Substitutions in a minibinder against a bacterial C_GCAxxG_C_C family protein

The target is a bacterial C_GCAxxG_C_C family protein.

Target sequence: MSFKDYLGIKDSLIPRLATGFGGGIGRKGSLCGAFTGSIMAIGMKIGRTDPKDKEAVAKVYGKCREFWDQFEKEFGSNVCYNITGFHLDNEEERQKWLASGGMEKCAAIVEKTAQMLCDFFNEIK

Starting binder sequence: MIKSKLFREALEEASEDSPEYYEIYQKIENGKDEELTKEQLELLADFLIEGFMPYYIIHAAINN

Structure prediction before any mutation:
């Protein structure tokens, strides 16, 4: 399968796979979407396609643990409500999150996470 | 207000197919963030949570 064939599937498949992780998984305030998005990106880069490939699984798990620790070190937590202080599935709390500058904070988290992930991938390659 | 390059790029892409996002994008790019209505701010917040955070980080990371 060529990279172009994968990208064609990606344009439809990846948004569908990622949608549920918004707001710490369906706005439940669990793992931050920037973190889970990064884990998915790691899987796309070095993930297993052969169920017998135990070495690939070990490598992916190790890299996920490394990124987990880096993310926690950078932001203090990888859990949405620990980071924001708000449950985004509650309308009153979502309004407080907006008023507190939460959108700017979350956008900055994604920007920094993308930089960290880019550097992280350069070390794998 | 919105300084993230990735967020602005994602918003620019959305604006190509949406008059609502185009208007928001234009205000942000012209330094008129304070002119965003409450409805526009909520739409932008939904865009961030639902479309940008888990998805666009994958997109940006793979293309860099």
């Amino acid at each position: 399968m060529s990279f172009k064939d994968y990208l064609g599937i990606k344009d439809s498949l990846i948004p569908r796979l990622a949608t549920g992780f918004g707001g710490g998984i369906g706005r439940k305030g669990s793992l931050c979407g920037a973190f889970t998005g990064s884990i998915m990106a790691i899987g796309m880069k070095i993930g297993r396609t052969d169920p017998k490939d135990k070495e690939a699984v070990a490598k992916v798990y190790g890299k996920c643990r490394e990124f987990w620790d880096q993310f926690e070190k950078e932001f203090g937590s990888n859990v949405c409500y620990n980071i924001t202080g708000f449950h985004l599935d509650n309308e009153e709390e979502r309004q407080k999150w907006l008023a507190s500058g939460g959108m700017e904070k979350c956008a900055a988290i994604v920007e920094k996470t993308a930089q960290m992930l880019c550097d992280f991938f350069n070390e794998i390659k | 207000m919105i300084k993230s390059k990735l967020f602005r790029e994602a918003l620019e892409e959305a604006s190509e197919d949406s008059p609502e996002y185009y208007e928001i994008y234009q205000k942000i790019e012209n330094g008129k963030d304070e002119e965003l209505t409450k409805e526009q701010l909520e739409l932008l917040a939904d865009f961030l949570i639902e479309g940008f955070m888990p998805y666009y980080i994958i997109h940006a990371a793979i293309n860099n």

All structures and changes in binding described here come from prediction, not measurement.

What does Leu48Glu/Pro54Asn do to the starting binder, whose Leu48 rests against target Trp97, Met103, Cys106 and Ala107, and whose Pro54 touches target Ala18 and Gly33? The pair is predicted to be deleterious and is dropped. The candidate cannot be placed reliably on the target, so its contacts are unknown, but polar side chains probably suit these largely nonpolar patches poorly.

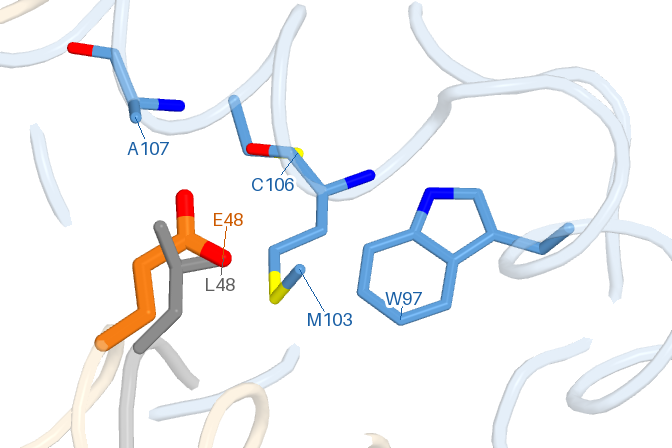
Leu48Glu, with the old side chain in gray, the new one in orange, and target Trp97, Met103, Cys106 and Ala107 in blue. In every panel, a dashed line is a polar contact in that particular model; the description keeps to bonds found in a majority of the models.

How does Leu48Asp/Glu50Asp fare, changing the same leucine and the binder glutamate that forms a salt bridge with target Arg27? It too is predicted to be deleterious. Again no dependable bound structure emerges; the cost of burying a charge at position 48 is a plausible cause.

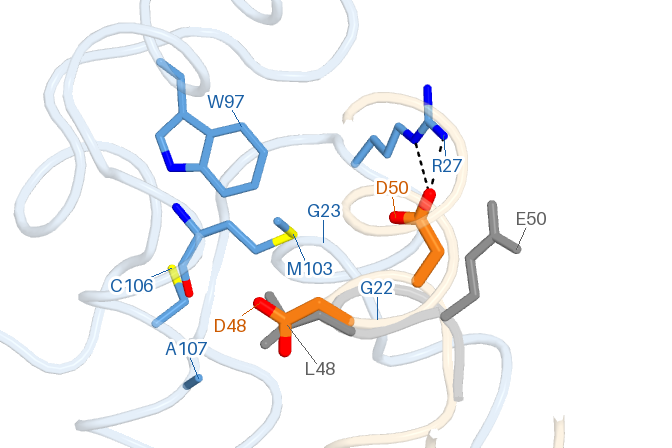
Leu48Asp/Glu50Asp with target Arg27, Trp97, Met103 and Cys106.

Binder Leu41 only grazes target Met103, so what follows from Leu41Phe? The substitution is predicted to be neutral and is not kept. The ring settles against target Leu98 and Met103, a gain perhaps offset by the loss of binder Lys5's backbone hydrogen bond to target Glu111.

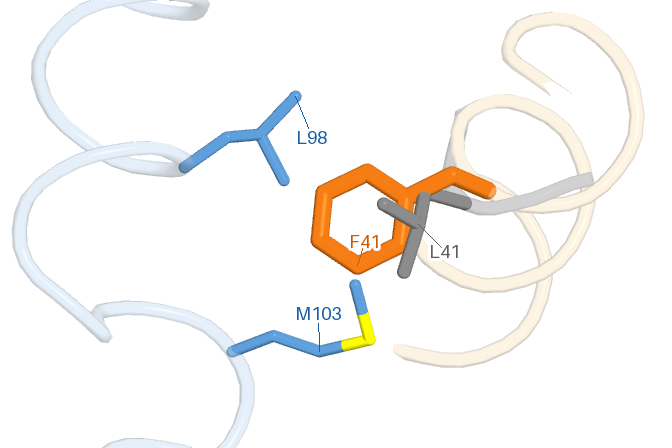
Leu41Phe with target Leu98 and Met103.

What about Phe52Tyr/Met53Gly, where binder Phe52 touches target Ala107 and Val110, and binder Met53 touches target Cys106 and Val110? This candidate is predicted to be deleterious. The tyrosine lies against target Phe3 instead, the glycine hardly reaches Val110, and binder Leu48 loses target Trp97 and Ala107. Reduced nonpolar packing is the likely cause, though either substitution could be responsible.

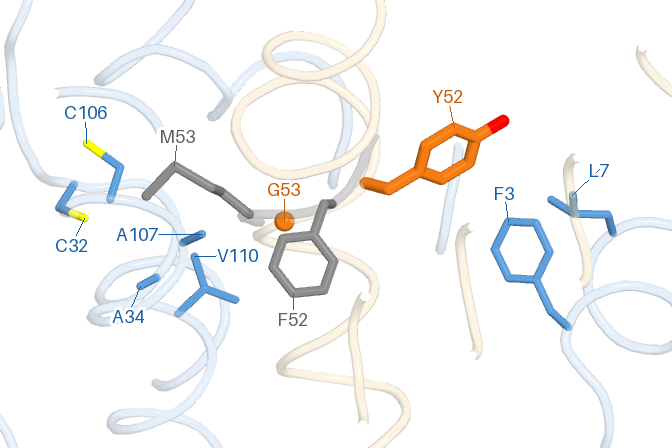
Phe52Tyr/Met53Gly with target Phe3, Cys106, Ala107 and Val110.

What if Met53Pro alone replaces that methionine beside target Cys106 and Val110? The change is predicted to be deleterious, leaving the starting binder as the best design so far. No reliable placement is found. Proline lacks a backbone amide hydrogen and may distort the binder's third helix here, directly before its Pro54.

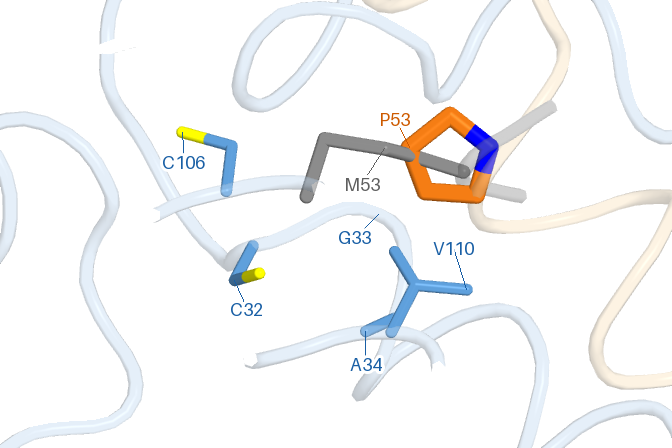
Met53Pro with target Gly33, Ala34, Cys106 and Val110.

Binder Gly51, in the same helix, has no stable contact with the target; how does Gly51Tyr compare? It is predicted to be beneficial and becomes the best design so far. The tyrosine makes no stable contact either, while binder Ile2 gains target Glu104 and binder Pro54 loses target Gly33. These contacts do not explain the result, although replacing a flexible glycine may steady the helix.

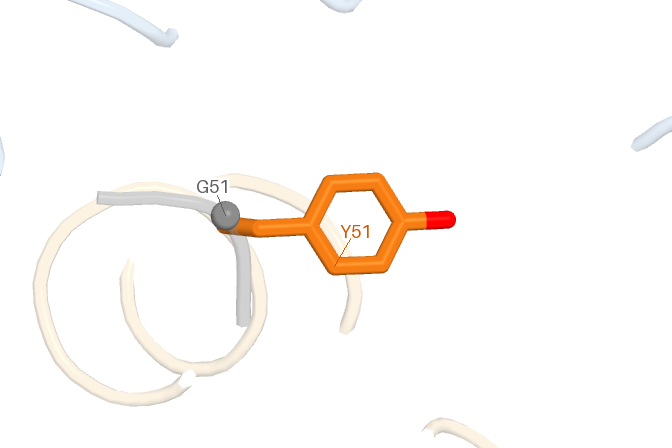
Gly51Tyr, with no target residue near enough to be drawn.

What comes of Asp46Asn/Leu48Met/Ile49Val/Tyr55Met? Beforehand, binder Asp46 pairs with target Arg27, and the leucine touches target Met103, Cys106 and Ala107. The isoleucine meets target Gly22, Arg27, Leu88 and Trp97, and the tyrosine covers target Ile14, Pro15 and Ala18. The set is predicted to be deleterious and is discarded. The salt bridge becomes a hydrogen bond, and the valine retains only Arg27. Binder Met48 adds target Trp97, while binder Met55 trades target Ile14 for Tyr6. The lost charge pair and smaller side chain at 49 may matter, but neither is tested alone.

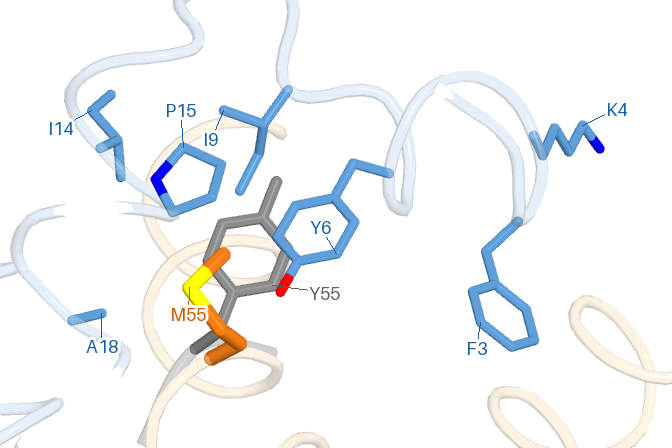
Tyr55Met with target Tyr6, Ile14, Pro15 and Ala18.

With binder Glu50 bridging to target Arg27 and binder Met53 against target Cys106 and Val110, what is the effect of Glu50Asp/Met53Glu? The pair is predicted to be beneficial and is carried forward. The aspartate keeps the salt bridge and adds a backbone hydrogen bond to target Tyr6. The new glutamate touches target Gly33 and Val110 and hydrogen bonds to the backbone of target Gly23, which may give its carboxylate the polar partner it needs.

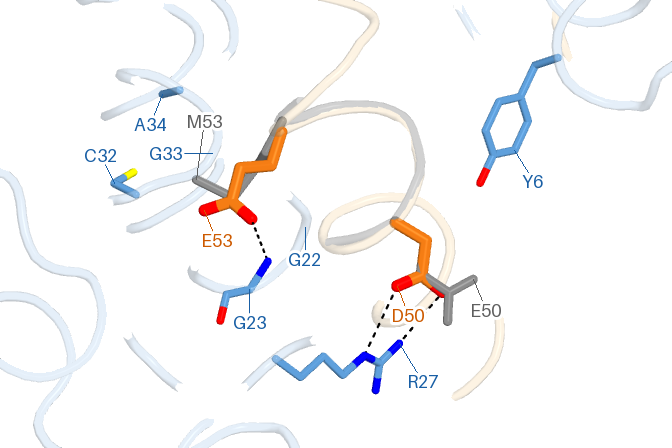
Glu50Asp/Met53Glu with target Tyr6, Gly23, Arg27 and Gly33.

How does Leu6Ile/Tyr55Asp perform? Binder Leu6 touches target Glu111 and makes a backbone hydrogen bond to it; binder Tyr55 lies on target Met1, Ile14, Pro15 and Ala18 and bonds to the Met1 backbone. The candidate is predicted to be strongly deleterious. The isoleucine keeps its contact without the hydrogen bond, and the aspartate only brushes Pro15 and Ala18. A short, charged side chain is probably a poor cover for this nonpolar patch.

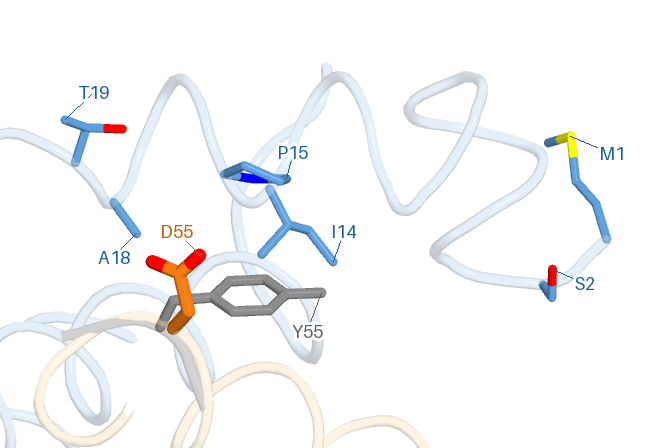
Tyr55Asp with target Met1, Ile14, Pro15 and Ala18.

What happens with Tyr21Leu/Ile57Pro, given that the tyrosine, in the binder's second helix, touches target Phe3, and the isoleucine meets target Ala34, Gly37, Thr113 and Ala114? Together they are predicted to be beneficial, giving a new best design so far. The leucine has no lasting target contact, and the proline sits against target Ala34 and Val110. Binder Glu53 gains hydrogen bonds to the backbone of target Gly33 and Ala34, suggesting that the compact proline lets this stretch sit closer.

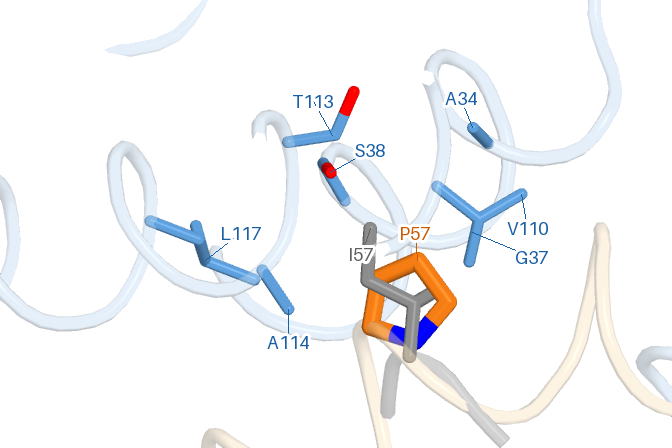
Ile57Pro with target Ala34, Gly37, Val110 and Ala114.

What does Glu53Leu/Tyr55Gly do, when the glutamate bonds to the backbone of target Gly23, Gly33 and Ala34 and the tyrosine covers target Ile14 and Pro15? It is predicted to be deleterious and is set aside. The leucine touches target Gly33, Cys106 and Val110 but makes none of those bonds, and the glycine merely skims target Phe3 and Tyr6. Losing either the polar anchoring or the aromatic cover could account for this.

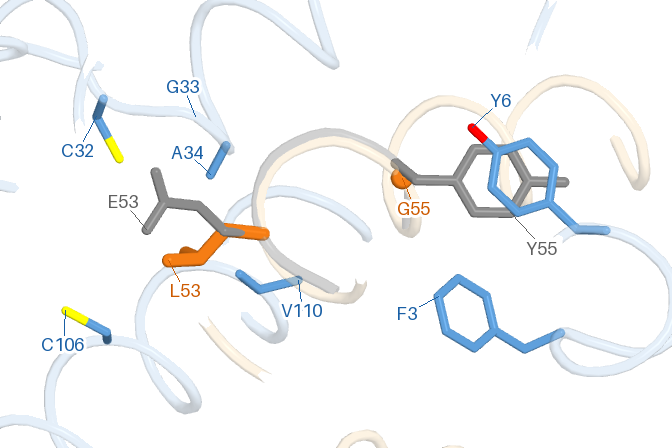
Glu53Leu/Tyr55Gly with target Phe3, Tyr6, Gly33, Cys106 and Val110.

Asp17, in the binder's first helix, scarcely reaches target Lys4; what does Asp17Glu bring? The change is predicted to be neutral, so the best design so far stands. The glutamate finds no steady partner, as might be expected at a peripheral position, and binder Lys3 loses a backbone hydrogen bond to target Glu104.

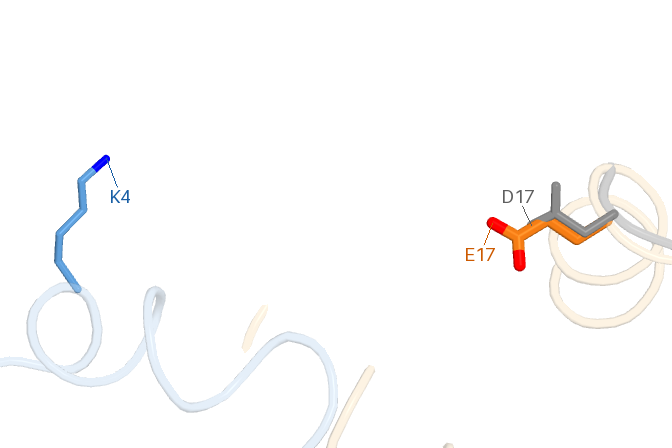
Asp17Glu with target Lys4.

How does Ile2Arg/Ile49Arg fare, where binder Ile2 contacts target Met103 and Glu104, and binder Ile49 nestles against target Arg27, Leu88 and Trp97? This pair is predicted to be strongly deleterious. Binder Arg2 has no steady contact, while binder Arg49 touches target Leu88, Trp97 and Cys106. A positive charge among nonpolar residues near target Arg27 is probably costly, and lost contacts along the binder's N-terminal loop may contribute.

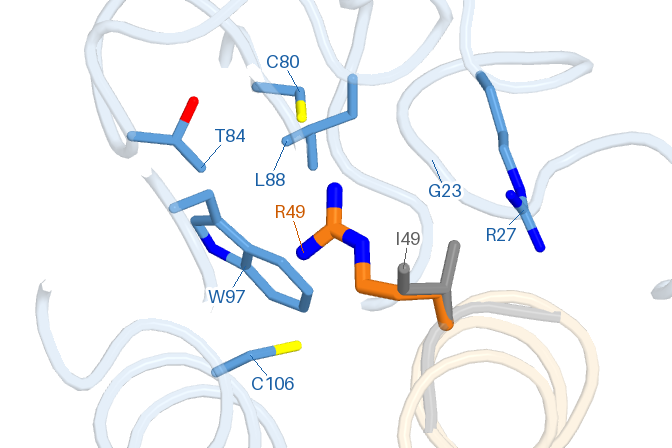
Ile49Arg with target Arg27, Leu88, Trp97 and Cys106.

What results from Asp17Glu/Phe47Tyr/Leu48Phe/Ala60Val? The aspartate grazes target Lys4, the phenylalanine has no steady partner, the leucine touches target Met103 and Ala107, and the alanine just reaches target Ala114 and Cys118. The combination is predicted to be beneficial, and all four substitutions are kept. Binder Phe48 spans target Trp97, Met103, Cys106 and Ala107, and binder Val60 rests on target Ala114. The glutamate only brushes target Lys10 and the tyrosine lacks stable contacts, so fuller packing at 48 and 60 is the likeliest explanation, though neither is isolated.

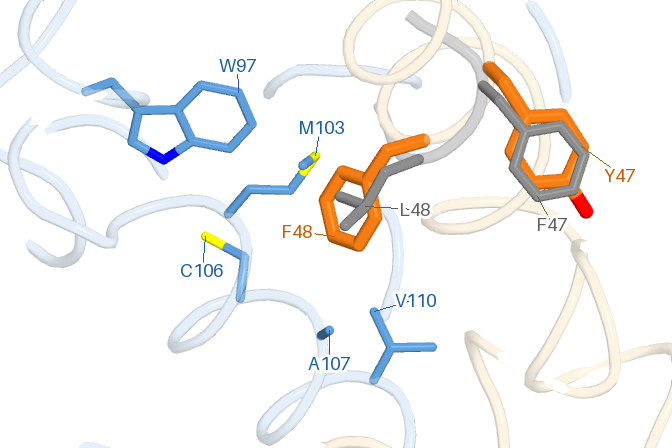
Phe47Tyr/Leu48Phe with target Trp97, Met103, Cys106 and Ala107.

What is the effect of Leu6Phe/Glu42Asp/Leu44Phe/Ala61Ser? Binder Leu6 contacts target Glu111, and binder Glu42 bonds to target Arg94 and Gln95 near the like-charged Glu91. Binder Leu44 touches target Met103, and binder Ala61 meets target Leu117 and Phe121. The candidate is predicted to be strongly deleterious. Positions 42 and 44 keep their partners, but position 6 loses its backbone hydrogen bond to Glu111 and the serine loses Leu117. A hydroxyl on a nonpolar patch may hurt, although the contacts do not clearly explain so large an effect.

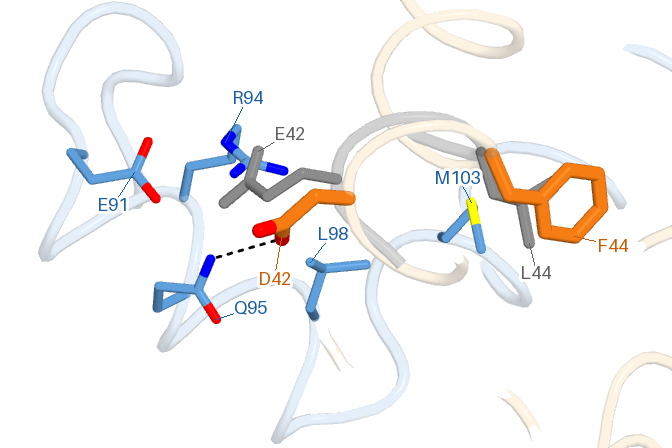
Glu42Asp/Leu44Phe with target Glu91, Arg94, Gln95 and Met103.

How does Glu42Lys/Pro54Asp compare, with the glutamate bonded to target Arg94 and Gln95 and the proline against target Ala18, Phe21, Gly22 and Gly33? It is predicted to be strongly deleterious and is not kept. The lysine has no stable contact, and the aspartate retains only Gly33. Breaking a salt bridge and putting a charge into a nonpolar site could both contribute.

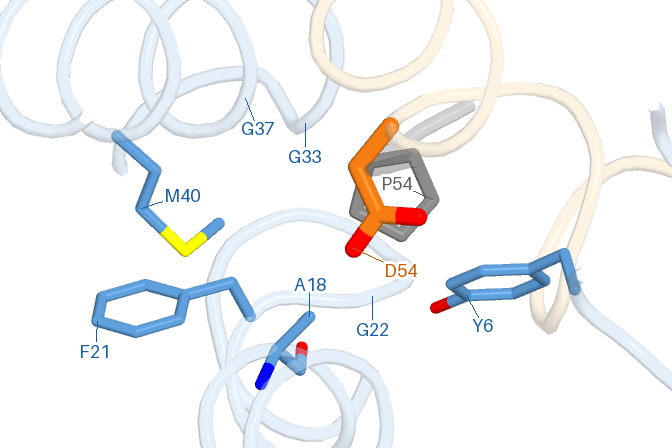
Pro54Asp with target Ala18, Phe21, Gly22 and Gly33.

The best design overall carries Asp17Glu/Tyr21Leu/Phe47Tyr/Leu48Phe/Glu50Asp/Gly51Tyr/Met53Glu/Ile57Pro/Ala60Val. Relative to the start, the set is predicted to be strongly beneficial, and the interface is modelled with confidence.

Final binder sequence: MIKSKLFREALEEASEESPELYEIYQKIENGKDEELTKEQLELLADYFIDYFEPYYPIHVAINN

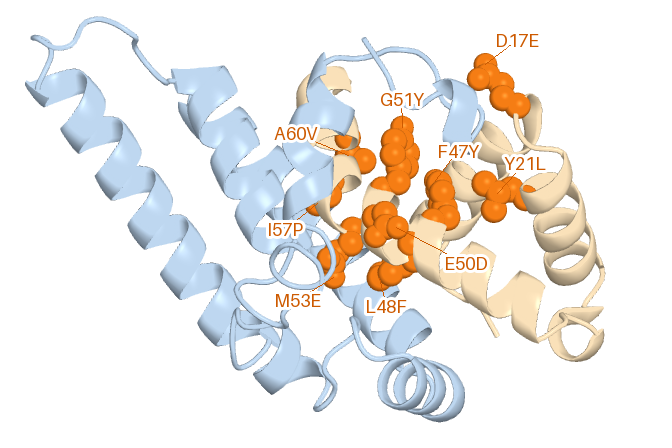
The whole final complex, with the target in pale blue, the binder in pale orange, and side chains that differ from the start as orange spheres.

The predictions favor an interface carried mainly by the binder's third helix. Its preferred nonpolar side chains are phenylalanine at 48 against target Trp97 and Met103, isoleucine at 49 against target Leu88 and Trp97, and an aromatic ring at 55 over target Ile14 and Pro15. Compact nonpolar residues suit binder positions 54, 57, 60 and 61. Tyrosine is preferred to glycine at 51, where it ultimately touches target Pro15.

The favored polar anchors are acidic residues at binder positions 46 and 50 for target Arg27, an acid at 42 for target Arg94, and glutamate at 53 for the backbone of target Gly23 and Gly33. The predictions disfavor charges at binder positions 48, 49, 54 and 55, charge reversal at 42, glycine at 53 or 55, and proline at 53. Of these, only the proline is tested alone, so the other warnings are inferences from combined substitutions.